Student: How can a small helical protein grip a surface that mixes greasy and aromatic side chains with exposed backbone and charged loops? That is the problem posed by this site on a CHAP domain-containing protein from Treponema.

The target sequence is: MTLTTFINTYLGKKVDYKDKDFKGDGSFQCVDLARQYIHDVYGVEQFPALGADGGAKDIFDKCTNLNVTVDSALADYSRGDILIWNSSKTNKYGHVAILIAIYNTKYFIVLEQDGFKQDGVKFAFRSRENLRGCLWK

The starting minibinder is: GEDPLEFFLRILKRLISGEPTPDSFAAIIKEAQSYAAKHASSPEDKSAVKFFLLILEFVVTRLQKGQTSPDEARKYLISFQESIEDALEDD

Predicted structure:
């Protein structure tokens, strides 16, 4: 499945990708979209177990079947990369989203699902602040 | 010229406050495309405006194909506007 087909399939829907190893409160729904994307678009069946204390931020360290780019001034991001944010004072689990477009050096346009708002799959504008980097295939 | 993000927020406000019909959205987006062509001068500004307009065109196309409702389209645009505001405040 292509990224375009994925967007057309899920935009405006709520995605609950069942993975009994994932413990998710507010970050649960952002990880659901990422897991669905890795399965449908990347064709990867094995997804890292995050454990009872894990969150979206921990996907970055635990995914073994994908390439990793660590965020830096020289990081080269592409449409379809899975962006992962570390925790913040308002979100201890971090965040994960799919890169749609680079707006500039500070901001991205992404496809995401926000577990706190629970308003389904949507486009969003995200700051690069606290970005760990990306996973890609 | 007008900052691309200020421009896009102005267009979002018009779309959110107006009638959420395919024709209304398409008219506003076409006007925004014409304005951007005259006023986005740097390559960075042109690129930024292009991506915002592609998102708006995506919404209009889904409205025209009956793949989203007018109320759903407005909610997407409100949510996107809020994400911009949140991102700017977290700087």
């Amino acid at each position: 499945m292509t990224l375009t087909t994925f967007i057309n399939t899920y935009l405006g829907k709520k995605v609950d990708y069942k993975d009994k190893d994932f413990k998710g409160d507010g970050s649960f729904q952002c990880v659901d979209l990422a897991r669905q994307y890795i399965h449908d678009v990347y064709g990867v069946e094995q997804f890292p177990a995050l454990g009872a204390d894990g969150g979206a931020k921990d996907i970055f360290d635990k995914c073994t079947n994908l390439n990793v780019t660590v965020d830096s001034a020289l990081a080269d991001y592409s449409r379809g990369d899975i962006l992962i944010w570390n925790s913040s004072k308002t979100n201890k689990y971090g965040h994960v989203a799919i890169l749609i477009a680079i707006y500039n050096t500070k901001y991205f346009i992404v496809l995401e699902q926000d577990g706190f708002k629970q308003d389904g799959v949507k486009f969003a504008f995200r700051s690069r602040e606290n970005l760990r980097g990306c996973l890609w295939k | 010229g007008e900052d691309p993000l200020e421009f896009f927020l102005r267009i979002l406000k018009r779309l959110i406050s107006g009638e959420p019909t395919p024709d209304s959205f398409a008219a506003i987006i076409k006007e925004a495309q014409s304005y951007a062509a005259k006023h986005a001068s740097s390559p960075e500004d042109k690129s930024a405006v292009k991506f915002f307009l592609l998102i708006l065109e995506f919404v209009v196309t889904r409205l025209q194909k009956g793949q989203t409702s007018p109320d759903e389209a407005r909610k997407y645009l409100i949510s996107f506007q809020e994400s911009i505001e949140d991102a700017l405040e977290d700087d």

Tutor: The binder lies across the site mainly with its third and fourth helices, covering target strand residues such as Y107, I109, F123 and F125 and reaching the loops around L11 and Y103. Every structure and outcome we discuss is a computed prediction about the interface, and none is measured. Each trial makes substitutions in the binder and is compared with the baseline, the best design so far.

Student: What does S to Q at position 47 do?

Tutor: Predicted binding is unchanged, so the baseline stays. Neither side chain at this third-helix position makes steady contact with the target, although the binder's Y76 picks up packing against the target's L11.

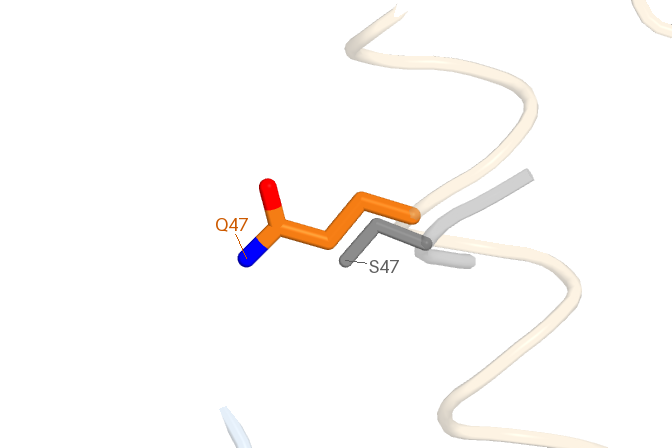
S to Q at position 47, with no target residue near enough to draw; close-ups show the old side chain in gray, the new in orange and target residues in blue. In every panel, a dashed line is a polar contact in that particular model; the text counts only contacts that most of the models share.

Student: What about F to H at position 58 with A to G at position 87?

Tutor: Predicted binding is reduced, and the pair is dropped. In the baseline, F58 lies against the target's I7, L11 and F123, and A87 against its Y107 and F125. The variant has no reliable placement. Histidine is more polar than phenylalanine, and glycine removes a methyl group and loosens helices, so either could be responsible.

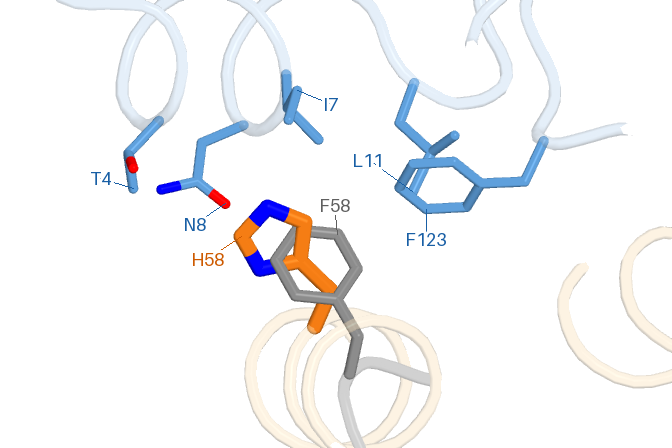
F to H at position 58, with target residues T4, I7, N8, L11 and F123.

Student: And I to V at position 55 with L to Q at position 88?

Tutor: The prediction stays about level, and neither is kept. The shorter V55 holds the target's F123 but loses I109, while Q88 only grazes the target's Y107, which leucine lay against. The binder's F52 leaves the target's F125 and its F8 gains Y103, which may partly compensate.

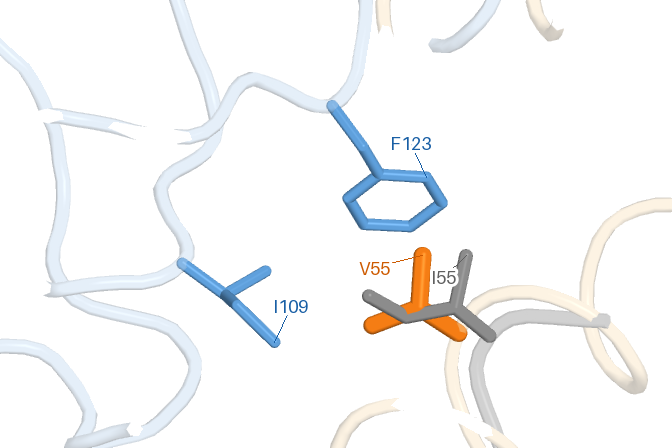
I to V at position 55, with target residues I109 and F123.

Student: How does S to L at position 83 fare?

Tutor: It is predicted to bind much more weakly and is discarded. S83, in the fourth helix, nestles against the target's A124 and F125 and hydrogen bonds to the F125 backbone. Leucine has no hydroxyl and needs more room, which probably explains why no dependable pose emerges.

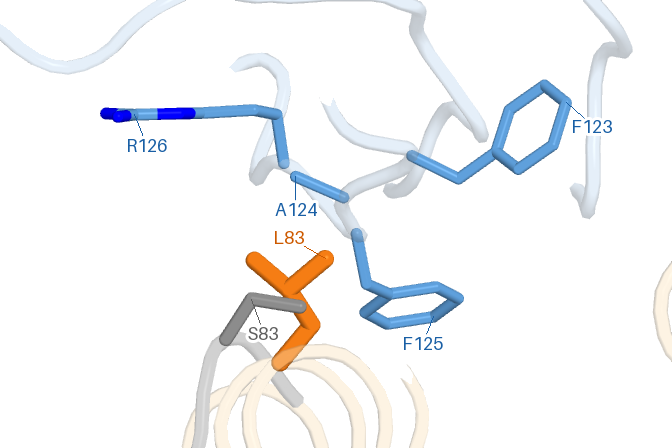
S to L at position 83, laid onto the earlier pose, with target residues F123, A124, F125 and R126.

Student: Suppose I to V at position 55 comes with L to M at position 88?

Tutor: Predicted binding is essentially unchanged, so the baseline holds. V55 again loses the target's I109, and M88 just brushes its Y107. The binder's F52 slips off the target's Y103 and F125, and its D90 nears the similarly charged E129. Leucine's packing at 88 seems dispensable here.

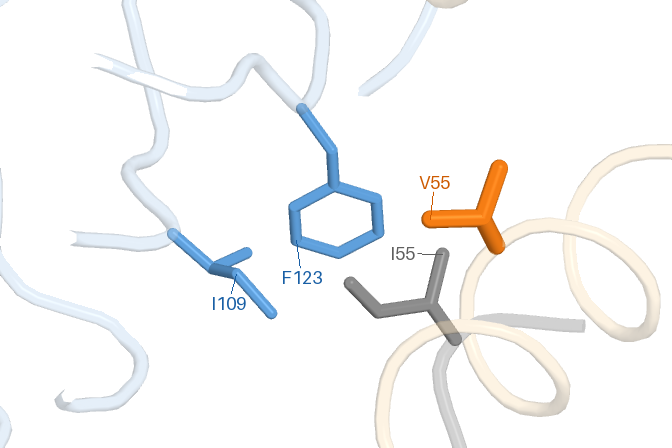
I to V at position 55, with target residues I109 and F123.

Student: What happens with S to T at position 79 and F to H at position 80?

Tutor: The predicted effect is strongly negative, and both are dropped. S79 hydrogen bonds to the target's K122, and F80 covers its F123, A124 and F125. The variant cannot be placed with confidence. A polar ring on that greasy patch is a plausible cause, but threonine's share cannot be separated.

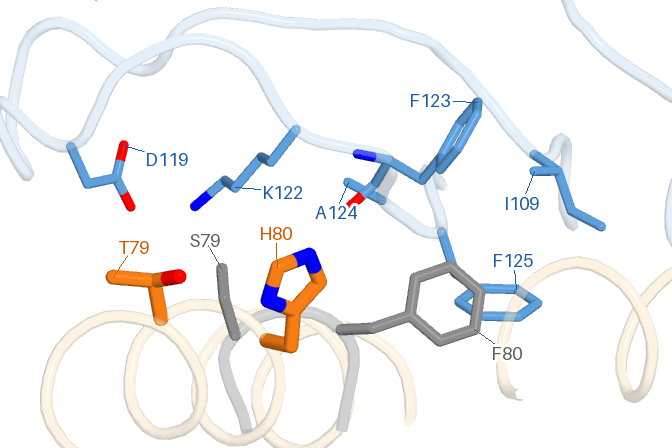
F to H at position 80 and S to T at position 79, with target residues I109, D119, K122, F123, A124 and F125.

Student: And I to M at position 55?

Tutor: There is no real change in predicted binding, and isoleucine stays. Like valine, methionine keeps the target's F123 and loses I109. The binder's F52 leaves the target's Y103 and F125, while its F8 reaches Y103. Position 55 appears to accept several hydrophobic shapes.

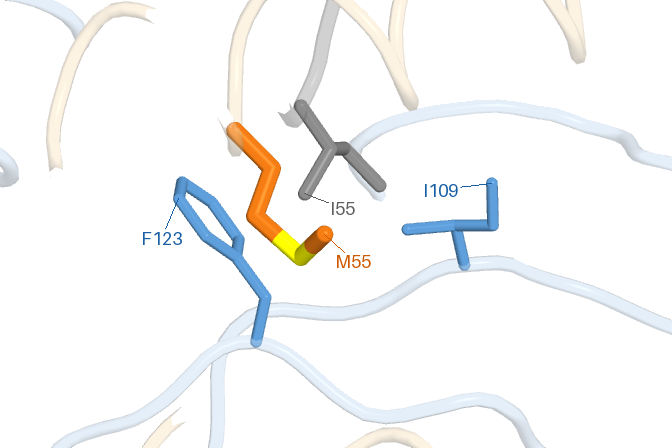
I to M at position 55, with target residues I109 and F123.

Student: What about reversing a charge, E to K at position 82?

Tutor: Predicted binding is about the same, so it is not adopted. E82 forms a salt bridge with the target's K117, whereas lysine finds no lasting partner. That bridge presumably adds little, as is common for ion pairs exposed to water.

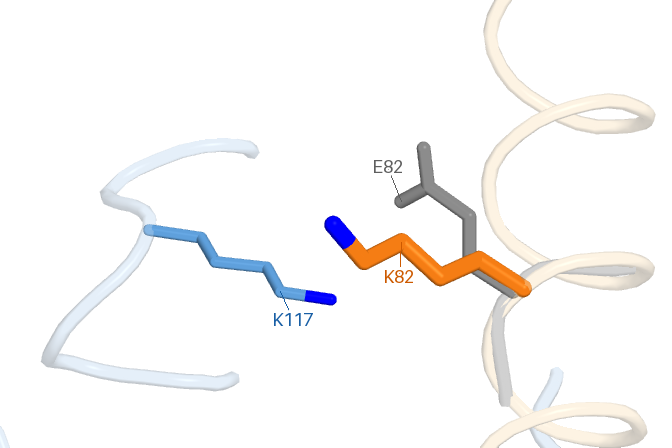
E to K at position 82, with target residue K117.

Student: How about I to F at position 84?

Tutor: The variant is predicted to bind more weakly and is set aside. I84 rests on the target's F125, and with phenylalanine the binder's placement becomes uncertain. A rigid ring may be too bulky there.

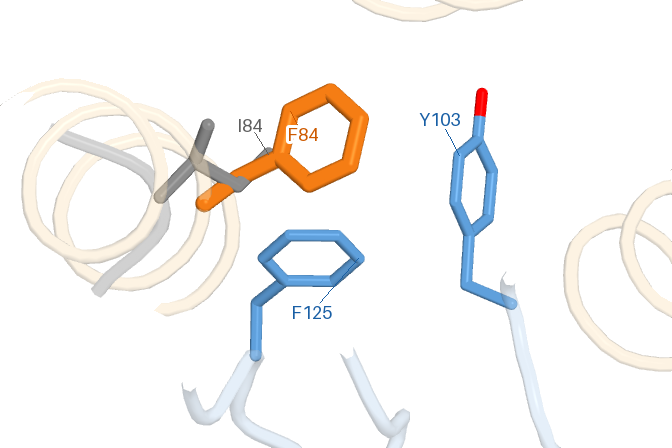
I to F at position 84, with target residues Y103 and F125.

Student: And I to L at position 84 with D to Y at position 90?

Tutor: The predicted effect is negative, leaving the baseline in place. L84 still meets the target's F125, and Y90 lies against its E129, which aspartate hardly reached. The binder's S79 gains packing with the target's K122 and its D91 a salt bridge with K106, while its F52 loses Y103. These contacts don't explain the decline.

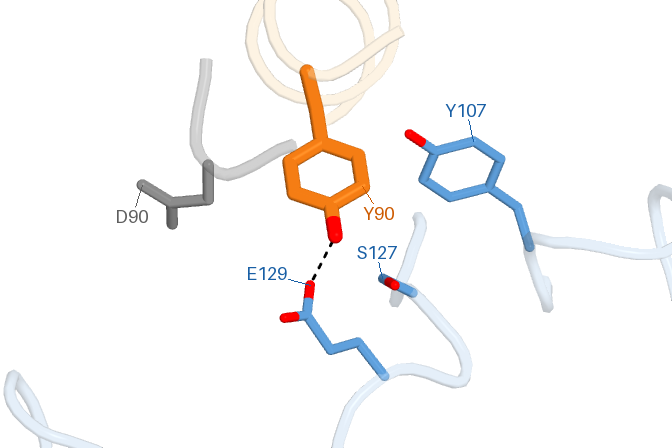
D to Y at position 90, with the old binder laid onto the new pose and target residues Y107, S127 and E129.

Student: What comes of S to M at position 83 with A to L at position 87?

Tutor: Predicted binding is sharply reduced, and neither is kept. Both small residues sit against the target's F125, and the enlarged pair yields no trustworthy pose. Losing serine's hydrogen bond could be enough, judging by leucine at 83, so this says little about position 87.

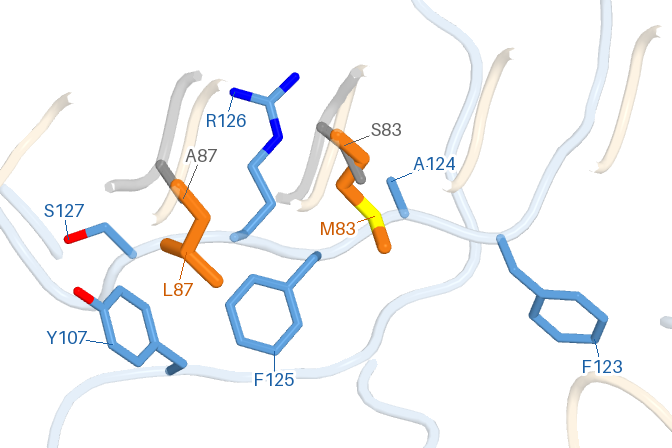
A to L at position 87 and S to M at position 83, laid onto the earlier pose, with target residues Y107, F123, A124, F125, R126 and S127.

Student: And A to V at position 87?

Tutor: Predicted binding is improved, and this becomes the baseline. Valine touches the target's Y107 and F125 as alanine did, perhaps filling the space more fully. Farther away, the binder's E72 gains the target's G12 and a salt bridge with K13, and its F58 gains N8. The binder's L5 loses a backbone hydrogen bond to the target's Y103, and its F52 loses Y103 and F125, so the benefit may involve a wider resettling.

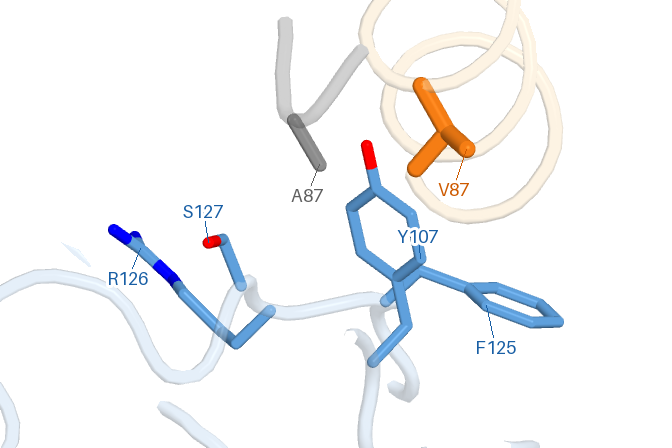
A to V at position 87, with target residues Y107, F125, R126 and S127.

Student: What does E to T at position 72 do?

Tutor: The predicted effect is large and negative, so glutamate stays. Threonine still touches the target's G12 but, being short and neutral, loses both the packing and the salt bridge with K13. Unlike the pairing at 82, this one seems to matter.

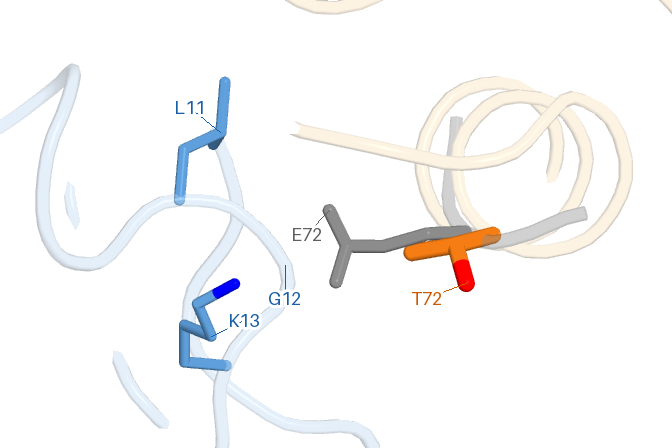
E to T at position 72, with target residues L11, G12 and K13.

Student: How about F to V at position 80 with D to W at position 91?

Tutor: This pair is predicted to bind far more weakly and is dropped. The baseline has F80 spread over the target's F123 through F125 and the terminal D91 hydrogen bonded to its Y107. The variant has no convincing pose. Valine probably cannot cover the same area, though tryptophan may also contribute.

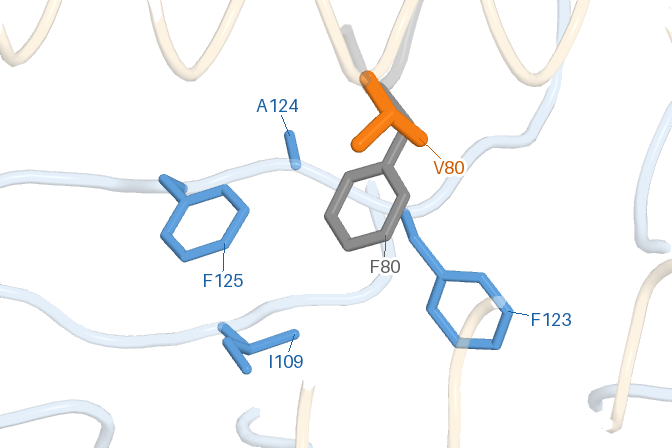
F to V at position 80, with target residues I109, F123, A124 and F125.

Student: And I to V at position 55 with D to S at position 91?

Tutor: Predicted binding is greatly reduced, and the baseline stands. V55 keeps the target's F123, but S91 loses the hydrogen bond to its Y107. The binder's F58 trades the target's L11 for T4, and its E72 loses G12 and the K13 salt bridge. That distant loss may matter most, though neither substitution is isolated as its cause.

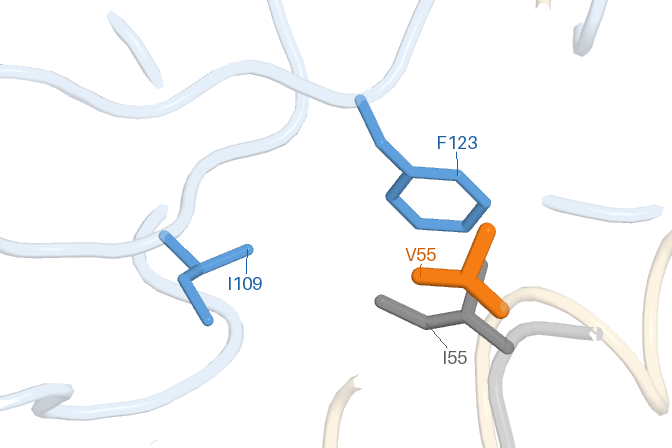
I to V at position 55, with target residues I109 and F123.

Student: What about L to I at position 5 with S to I at position 79?

Tutor: The variant is predicted to bind much more weakly, so both go. In the first helix, I5 keeps the target's Y103 and F125, adding Y107 and a backbone hydrogen bond to Y103. I79 still lies against the target's K122 but lacks serine's hydrogen bond to D119. The binder's I55 gains the target's I100, while its E72 again loses G12 and the K13 bridge. The polar losses plausibly outweigh the added packing.

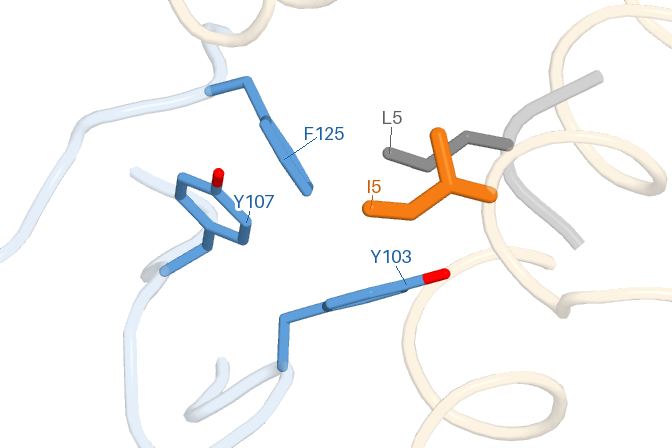
L to I at position 5, with target residues Y103, Y107 and F125.

Student: And S to K at position 83?

Tutor: Predicted binding is severely reduced, and serine remains. Its fit against the target's A124 and bond to the F125 backbone give way to an unreliable pose. Lysine, leucine and methionine are all larger, suggesting that this spot needs a small hydrogen-bonding side chain.

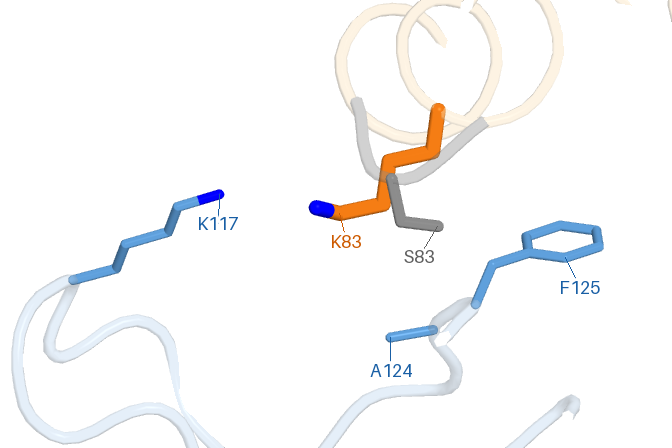
S to K at position 83, with target residues K117, A124 and F125.

Student: What about S to Q at position 47 with I to T at position 84?

Tutor: The predicted effect is positive, and both enter the baseline. Q47 still has no steady partner, and T84 keeps the target's F125. The binder's F52 regains the target's Y103, I109 and F125, although its D91 loses the bond to Y107. Since Q47 alone was neutral on an earlier baseline, threonine is the likelier contributor, perhaps because a smaller side chain lets its neighbours settle.

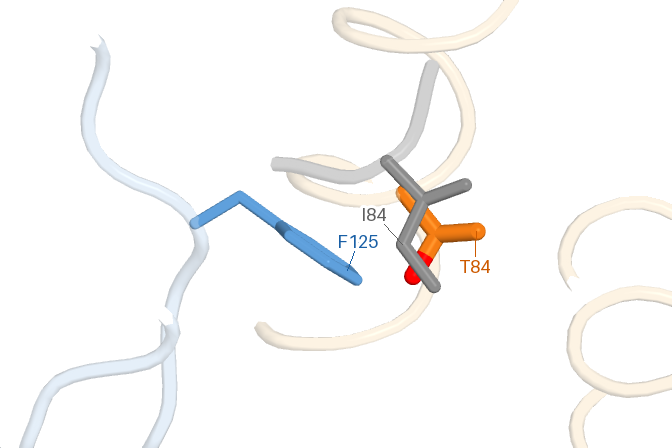
I to T at position 84, with target residue F125.

Student: And A to K at position 48?

Tutor: It is predicted to bind more tightly and is carried forward. Like alanine, lysine lies against the target's Y103, and its long hydrocarbon stem may cover more of the ring. Yet the binder's F52 loses the target's I109 and its R62 nears the similarly charged K13, so the contacts don't fully explain the gain.

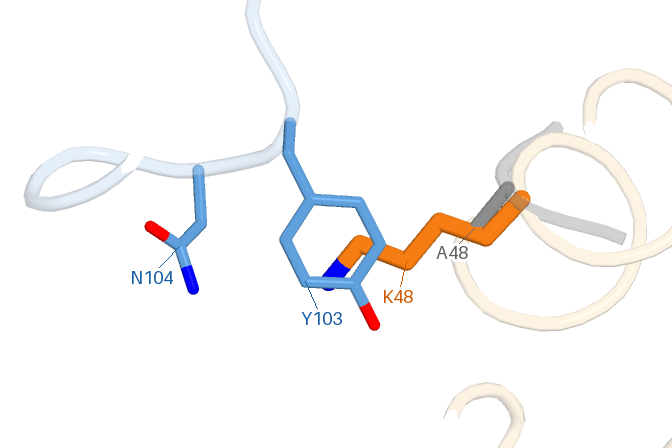
A to K at position 48, with target residues Y103 and N104.

Student: Which design is best overall?

Tutor: The one combining S to Q at position 47, A to K at position 48, I to T at position 84 and A to V at position 87. Its modelled interface is confident, and its predicted binding is greatly improved over the start.

Its sequence is: GEDPLEFFLRILKRLISGEPTPDSFAAIIKEAQSYAAKHASSPEDKQKVKFFLLILEFVVTRLQKGQTSPDEARKYLISFQESTEDVLEDD

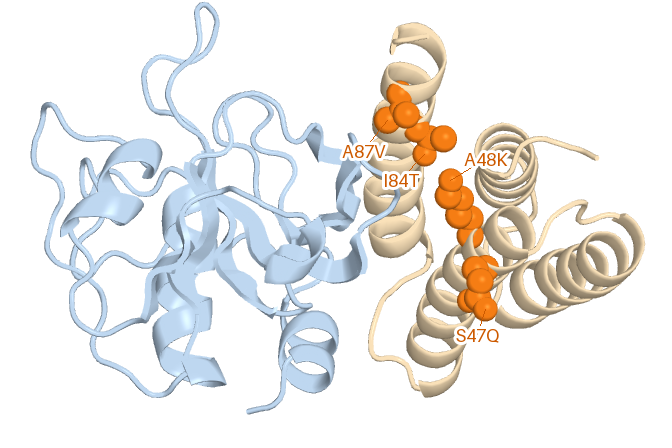
The final complex, with the target in pale blue, the binder in pale orange and side chains that differ from the start as orange spheres.

Student: So what does this target want from a binder?

Tutor: The predictions favor close-fitting side chains around the target's F125: a small serine at binder position 83 to bond with the backbone, threonine at 84 and valine at 87. They favor glutamate at 72 to pair with the target's K13, and lysine at 48 against its Y103. Phenylalanines at 58 and 80 cover the hydrophobic patches and serine at 79 supplies a hydrogen bond, though these three were only altered in pairs. Positions 47, 82 and 88 look tolerant, as does 55 among hydrophobic residues. The predictions argue against bulk at 83 or 84, and against anything that pulls E72 away from the target's K13.